Substitutions in a nanobody designed against acetolactate synthase

The target is acetolactate synthase from Donghicola, possibly a single domain of it: MSVVRISVFVALFGAATTAAGQEGAPTVPSGLDLSLQEVILENLPDGKVQARYRYLAPDLADAGYDRVAGDFPALCDQYALPELTGQGHDVAHIILSMSDRPVVFGDSDPEAVQFFEAFSVTDATCVWEAF

The starting binder is this nanobody: QVQLQESGGGLVQAGGSLRLSCAASGSIISSNTMGWYRQAPGKEREFVAAINFGGNTKYADSVKGRFTISRDNAKNTVYLQMNSLKPEDTAVYYCAVRNLEWGRNYYWGQGTQVTVSS

Computed backbone of the complex, before any changes:
């Protein structure tokens, strides 16, 4: 019995999920294409949370840090902090990263271009951490 | 691993100037925030200045207007221009790089002595 002829509908279903199903990428001041690779949550001794939002940006090497510098506070205030707060977390720190290629957390890749910024959460706002 | 090499310390009279340098080499963590701490005898290590990759800076109140931090990203080198030096600026000055992959882990230089005589 060949249900395979009917399964043509199953195979074709993916094509209909076109670009619309891919909406969820953050909009940032630079206009650079970003996608979220992963979020890592760490519980702190005082019951607060440190979160790491690790983004992929295939064009990061060509864009350079100066173009994307303003994206970090925008990502923190408009995407990461609201999401974490909506999940019920008491957030102390948010670490954001961009990489032009996937890098396993904790590894280094000498060919990858990566930028990192850290923020403290004060009064429901992201504040840049110098040190 | 990251290696930090400091230079430019020494003895100077009050009112004088020194410029510290710190060259970073090896496997640089792309956090890109570099800075300086100092420690005087019998005191805790204290923050002096920091600069990120984009040139944003922060200074301790005690050094604002007298010290200027800058960096050369092509050389992975940070500089601290210290003007109008006072005897209370006497300390060992440490270069620091923060590893943001692991939060606030620091890589430290060996330190360079700055002595300001009256």
């Amino acid at each position: 019995m060949s249900v395979v002829r009917i399964s043509v509908f199953v195979a074709l279903f993916g094509a209909a999920t076109t670009a619309a199903g891919q909406e969820g990428a953050p909009t940032v001041p630079s206009g650079l294409d970003l996608s979220l690779q992963e979020v890592i949550l760490e519980n702190l001794p005082d019951g607060k949370v440190q979160a790491r939002y690790r983004y992929l940006a295939p064009d990061l090497a060509d864009a350079g840090y100066d173009r994307v510098a303003g994206d970090f506070p925008a990502l923190c205030d408009q995407y990461a902090l609201p999401e974490l707060t909506g999940q019920g977390h008491d957030v102390a720190h948010i670490i954001l990263s961009m990489s032009d290629r996937p890098v396993v957390f904790g590894d280094s890749d000498p060919e990858a271009v990566q930028f990192f910024e850290a923020f403290s959460v004060t009064d429901a706002t992201c504040v840049w951490e110098a040190f | 691993q990251v290696q930090l090499q400091e230079s430019g310390g020494g003895l100077v009279q009050a009112g004088g100037s020194l410029r510290l340098s710190c060259a970073a080499s090896g496997s640089i963590i792309s956090s890109n925030t570099m800075g300086w701490y100092r420690q005087a005898p019998g005191k805790e290590r204290e923050f002096v200045a920091a600069i990120n990759f984009g040139g944003n800076t922060k200074y301790a109140d005690s050094v604002k207007g007298r010290f200027t931090i800058s960096r050369d990203n092509a050389k992975n080198t940070v500089y601290l221009q210290m003007n109008s030096l006072k005897p209370e600026d006497t300390a060992v000055y440490y270069c620091a790089v923060r590893n943001l992959e692991w939060g606030r882990n620091y890589y430290w230089g060996q330190g360079t002595q700055v002595t300001v005589s009256s």

The site spans target strands carrying Arg52, Ile95, Gln114 to Ala118 and Trp128, together with helical Tyr65 and the loop stretches Phe105 to Asp107 and Glu129 to Phe131. Both chains are numbered sequentially, without an antibody scheme. All structures and binding outcomes here come from computation, not experiment. Each step alters the template, meaning the best design so far.

What happens when the binder takes Gly35Leu, Phe53Leu, Leu100Ser and Arg104Lys together? Predicted affinity falls, and the variant cannot be placed reliably. In the template, Gly35 grazes target Phe131, Phe53 rests on target Tyr65, Leu100 covers target Phe116 to Ala118, and Arg104 pairs with target Glu129. Lost hydrophobic packing may contribute, but no single substitution can be blamed.

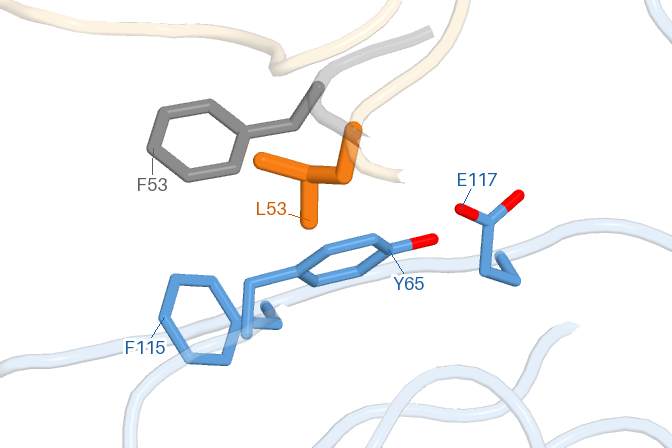
Phe53Leu overlaid on the earlier pose, with the old side chain gray, the new one orange, and target Tyr65, Phe115 and Glu117 blue. Each close-up shows one of several predicted models, with close polar atoms joined by dashes; the text counts only contacts that most of the models share.

How does Gly54Arg in CDR2 fare? It underperforms in silico. The glycine lies just within reach of target Tyr65 and Asp66, and the arginine variant has no dependable pose, perhaps because a long side chain fits poorly there.

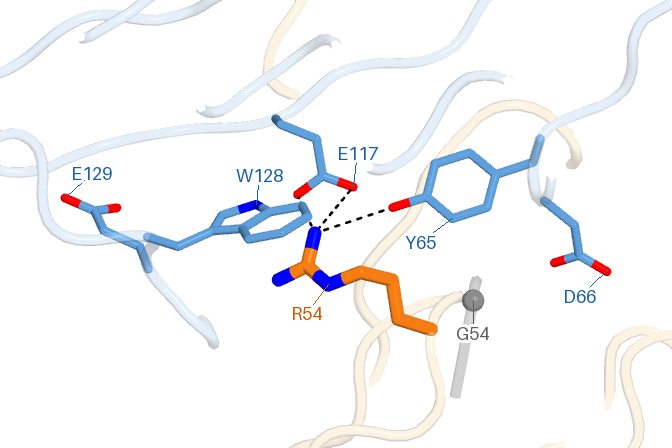
Gly54Arg with target Tyr65, Asp66, Glu117 and Trp128.

What does Phe53Pro do next door? Predicted affinity is about unchanged, so the template stays. Proline keeps the packing on target Tyr65 and adds Phe115, while binder Ser31 reaches target Phe116. However, binder Asn52 gives up target Glu117 and Trp128 for Tyr65, so gains and losses may cancel.

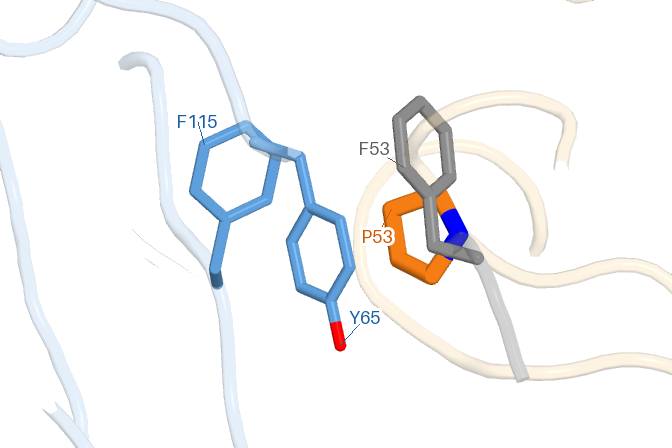
Phe53Pro with target Tyr65 and Phe115.

What follows from Arg104Ile in CDR3? The modelled interface improves, and this variant becomes the template. Arginine offered a hydrogen bond to target His93 and a salt bridge to Glu129, whereas isoleucine packs against target Ile95. Binder Trp102 also gains a hydrogen bond to the backbone of target Asp107. A hydrophobic contact may be worth more here than polar pairings that compete with water.

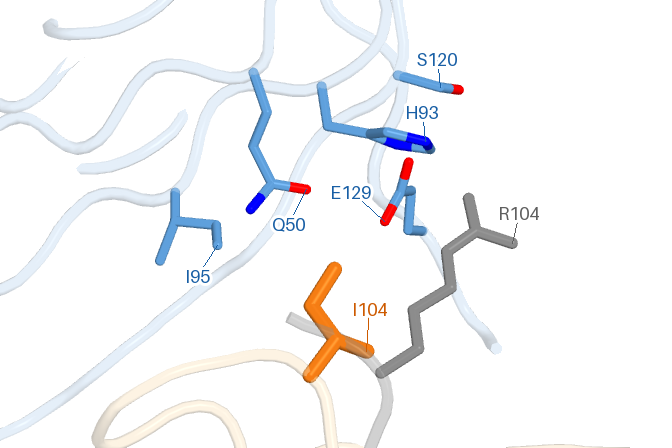
Arg104Ile with target His93, Ile95 and Glu129.

How does Tyr106Trp, also in CDR3, compare? It is expected to reduce affinity. Either ring lies against target Phe131, but the variant loses the contact of binder Ile104 with target Ile95 and the new hydrogen bond from binder Trp102. The larger ring may displace its own loop.

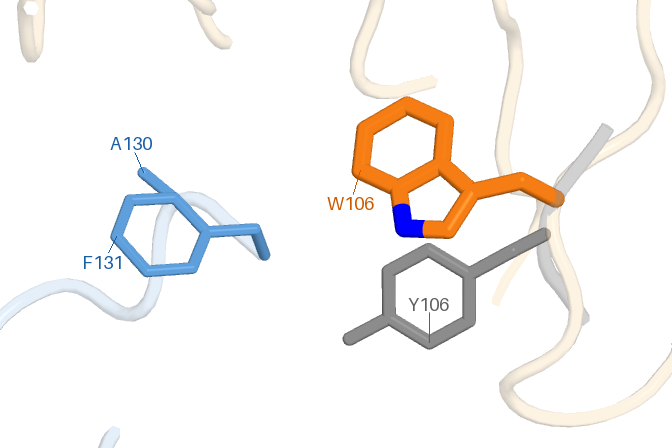
Tyr106Trp with target Ala130 and Phe131.

What about Thr33Tyr in CDR1? Predicted affinity falls sharply. The small threonine sits against target Phe131, and with tyrosine no convincing pose emerges, which suggests too little room for a ring.

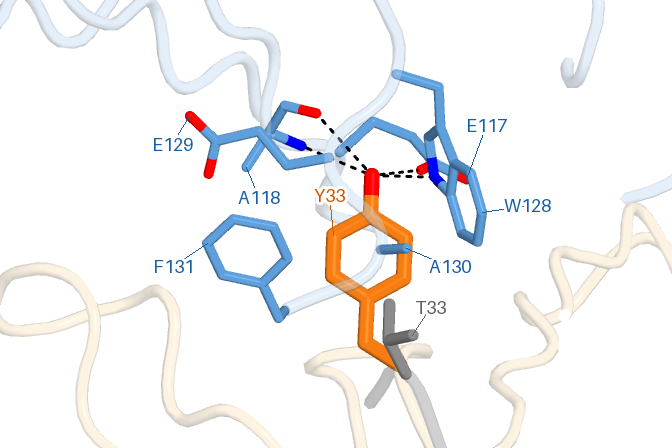
Thr33Tyr with target Glu117, Trp128 and Phe131.

Where does Trp102Asn in CDR3 lead? Predicted affinity rises, and the substitution is kept. Tryptophan spread across target Phe105 to Ser108 and hydrogen-bonded to the Asp107 backbone. Asparagine packs only against Gly106 but bonds to the backbones of both Gly106 and Asp107. This target loop seems better served by a compact amide than by a broad ring.

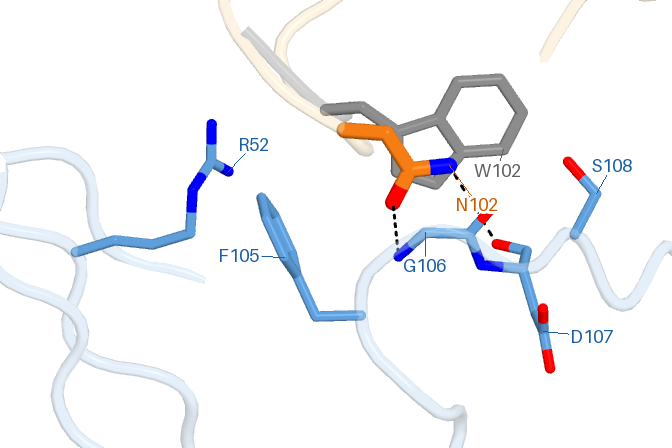
Trp102Asn with target Phe105, Gly106, Asp107 and Ser108.

What comes of combining Asn56Leu in CDR2 with Arg98Ile, Glu101Ala and Tyr106Phe in CDR3? The set outperforms the template in silico, and all four are carried forward. Leu56 settles on target Trp128, which asparagine only brushed. Ala101 and Phe106 preserve packing on target Phe116 and Phe131 respectively. The hydrogen bonds from Arg98 to the target Glu129 backbone and from Glu101 to target Gln114 disappear, while binder framework Tyr37 gains one to the target Phe131 backbone. Less polar side chains plausibly suit this aromatic surface, though the step isolates none of them.

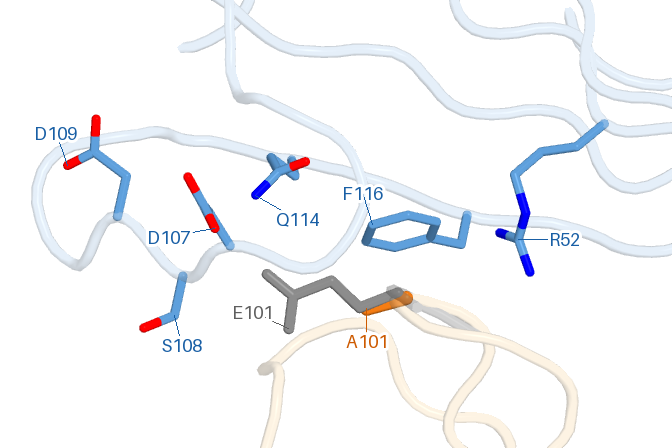
Glu101Ala with target Arg52, Gln114 and Phe116.

How do Phe53Leu, Thr57Val, Lys58Glu and Ile98Pro act together? The modelled interface deteriorates greatly, and the pose shifts. Leu53 still meets target Tyr65, but Val57 has no stable partner, and position 58 leaves target Trp128 for Ala130. Pro98 packs against target Phe131, while binder Ile29 and Ser31 lose target Phe116 and Phe115, and binder Tyr37 loses its hydrogen bond. The cost may lie in this overall rearrangement.

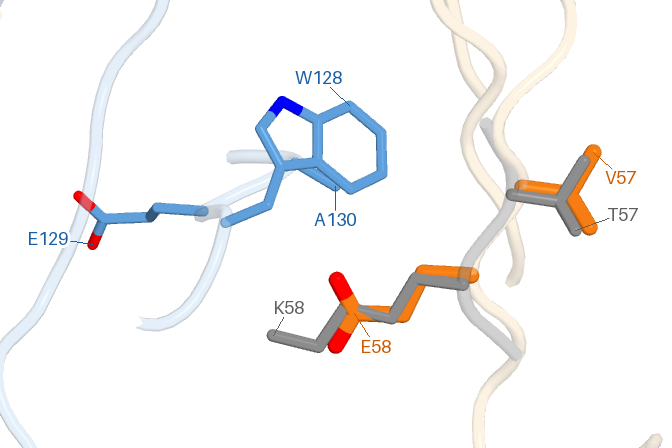
Lys58Glu and Thr57Val with target Trp128, Glu129 and Ala130.

What is the effect of Ile104Val? Predicted affinity holds roughly level, and the template keeps isoleucine. Valine, one carbon shorter, retains target Phe131 but no longer reaches Ile95, so that contact appears dispensable in this template.

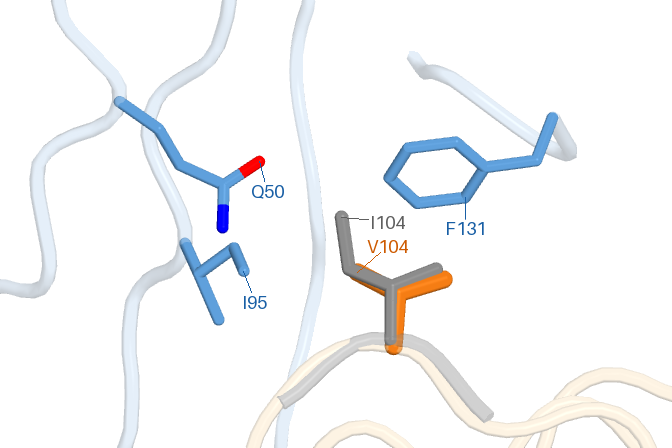
Ile104Val with target Gln50, Ile95 and Phe131.

How does the design respond to Asn52Val in CDR2? Predicted affinity falls steeply. Asparagine hydrogen-bonds to target Glu117 and packs against both it and Trp128, while valine keeps only Trp128. Both the missing amide and the branched shape may matter.

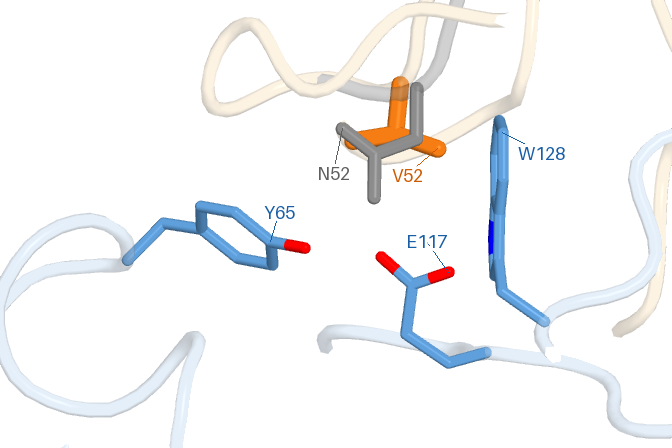
Asn52Val with target Tyr65, Glu117 and Trp128.

And what of Asn52His? It underperforms in silico by a wide margin. Histidine keeps the hydrogen bond and packing that asparagine had and adds target Tyr65, so the contacts do not explain the result. Taken with valine, it suggests that asparagine's particular size and geometry count.

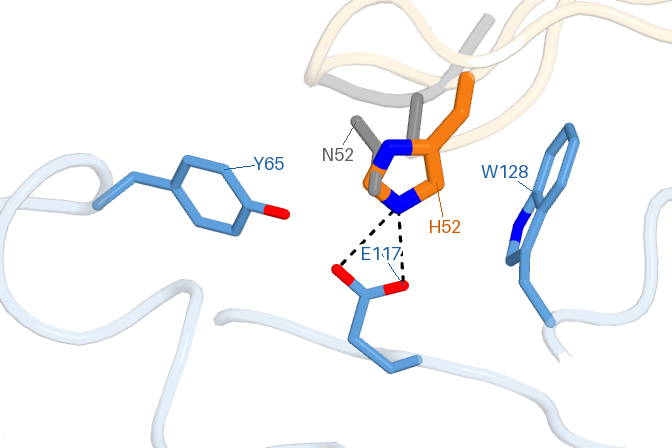
Asn52His with target Tyr65, Glu117 and Trp128.

What results from Ala50Trp, Phe53Met, Thr57Val and Ile104Phe? Together they are expected to reduce affinity greatly, and no reliable pose is found. In the template, Ala50 and Thr57 skim target Trp128, Phe53 meets target Tyr65, and Ile104 touches target Ile95 and Phe131. Crowding by the new rings is a possible cause.

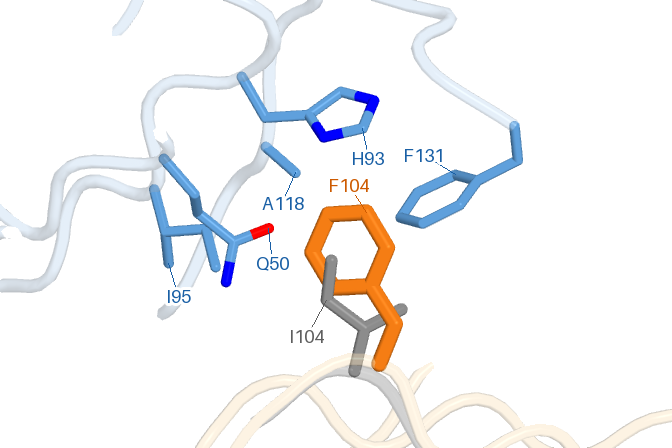
Ile104Phe with target His93, Ile95 and Phe131.

How do Ile29Leu and Thr33Ile in CDR1 fare alongside Ala50Val and Gly54Asp in CDR2? The modelled interface deteriorates markedly. Ile33 and Val50 add packing on target Ala130, but Leu29 nearly loses target Phe116, and Asp54 lands close to target Asp66. Repulsion between these negative charges may add to any cost of replacing the glycine.

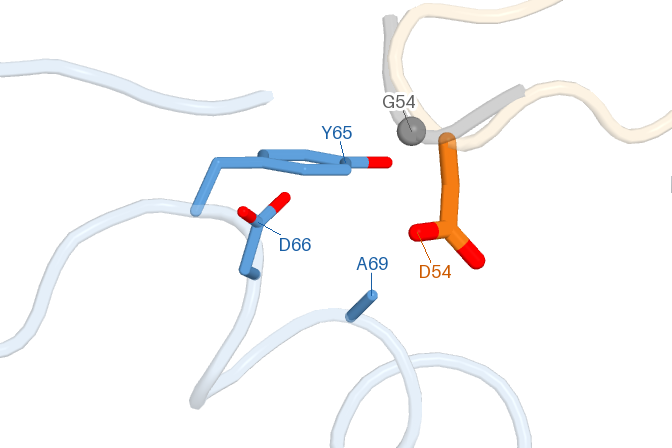
Gly54Asp with target Tyr65, Asp66 and Ala69.

What do Ser31Thr, Phe53Pro, Gly54Phe and Ala101Val bring? Predicted affinity falls far below the template's. Pro53 and Val101 keep their predecessors' partners, and Phe54 reaches target Tyr65, Ala69, Phe72 and Glu117. Yet Thr31 loses target Phe115, and binder Ile29 loses target Phe116. Loosening CDR1 or giving up glycine's flexibility may outweigh the new packing.

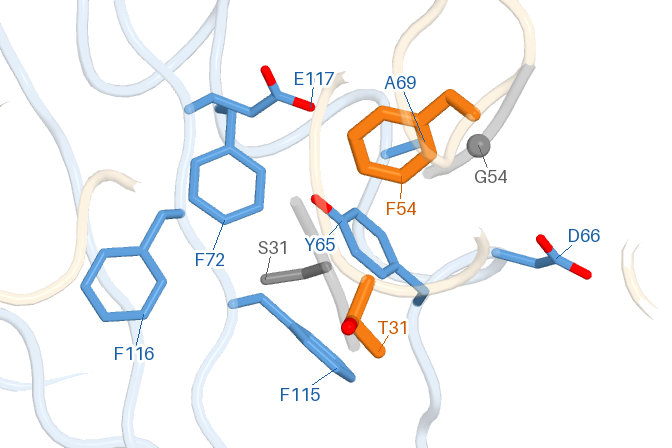
Gly54Phe and Ser31Thr with target Tyr65, Ala69, Phe72, Phe115 and Glu117.

The best design overall carries Asn56Leu, Arg98Ile, Glu101Ala, Trp102Asn, Arg104Ile and Tyr106Phe. It far outperforms the starting nanobody in silico, and its interface is predicted with confidence.

Its sequence is: QVQLQESGGGLVQAGGSLRLSCAASGSIISSNTMGWYRQAPGKEREFVAAINFGGLTKYADSVKGRFTISRDNAKNTVYLQMNSLKPEDTAVYYCAVINLANGINFYWGQGTQVTVSS

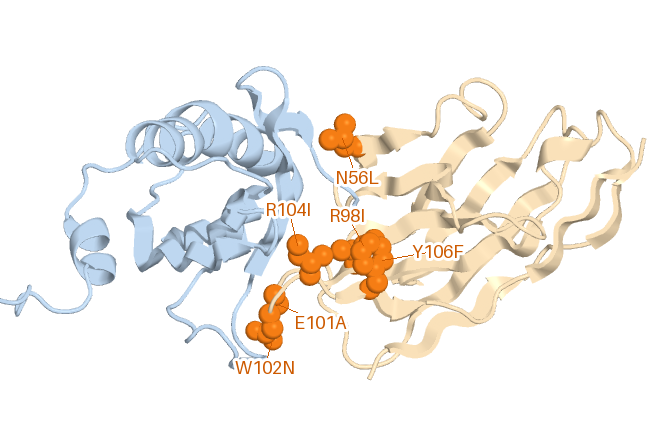
The final complex, with the target pale blue, the binder pale orange, and side chains that differ from the start as orange spheres.

For this target, the predictions favor hydrophobic side chains of moderate size over its aromatic surface. Binder Ile29, Leu100 and Ala101 cover target Phe116, binder Leu56 meets target Trp128, and binder Phe106 joins isoleucine or valine at 104 on target Phe131. At binder position 53, phenylalanine serves target Tyr65, and proline does about as well in the starting design. The favored polar contacts use small amides: binder Asn52 for target Glu117, and binder Asn102 for the target backbone at Gly106.

The predictions disfavor valine or histidine at binder position 52, tyrosine at 33 and tryptophan at 106. They also favor leaving binder Gly54 alone, since every variant replacing it underperforms, although only arginine is tested by itself. Extra contact alone is a poor guide to predicted affinity at this site.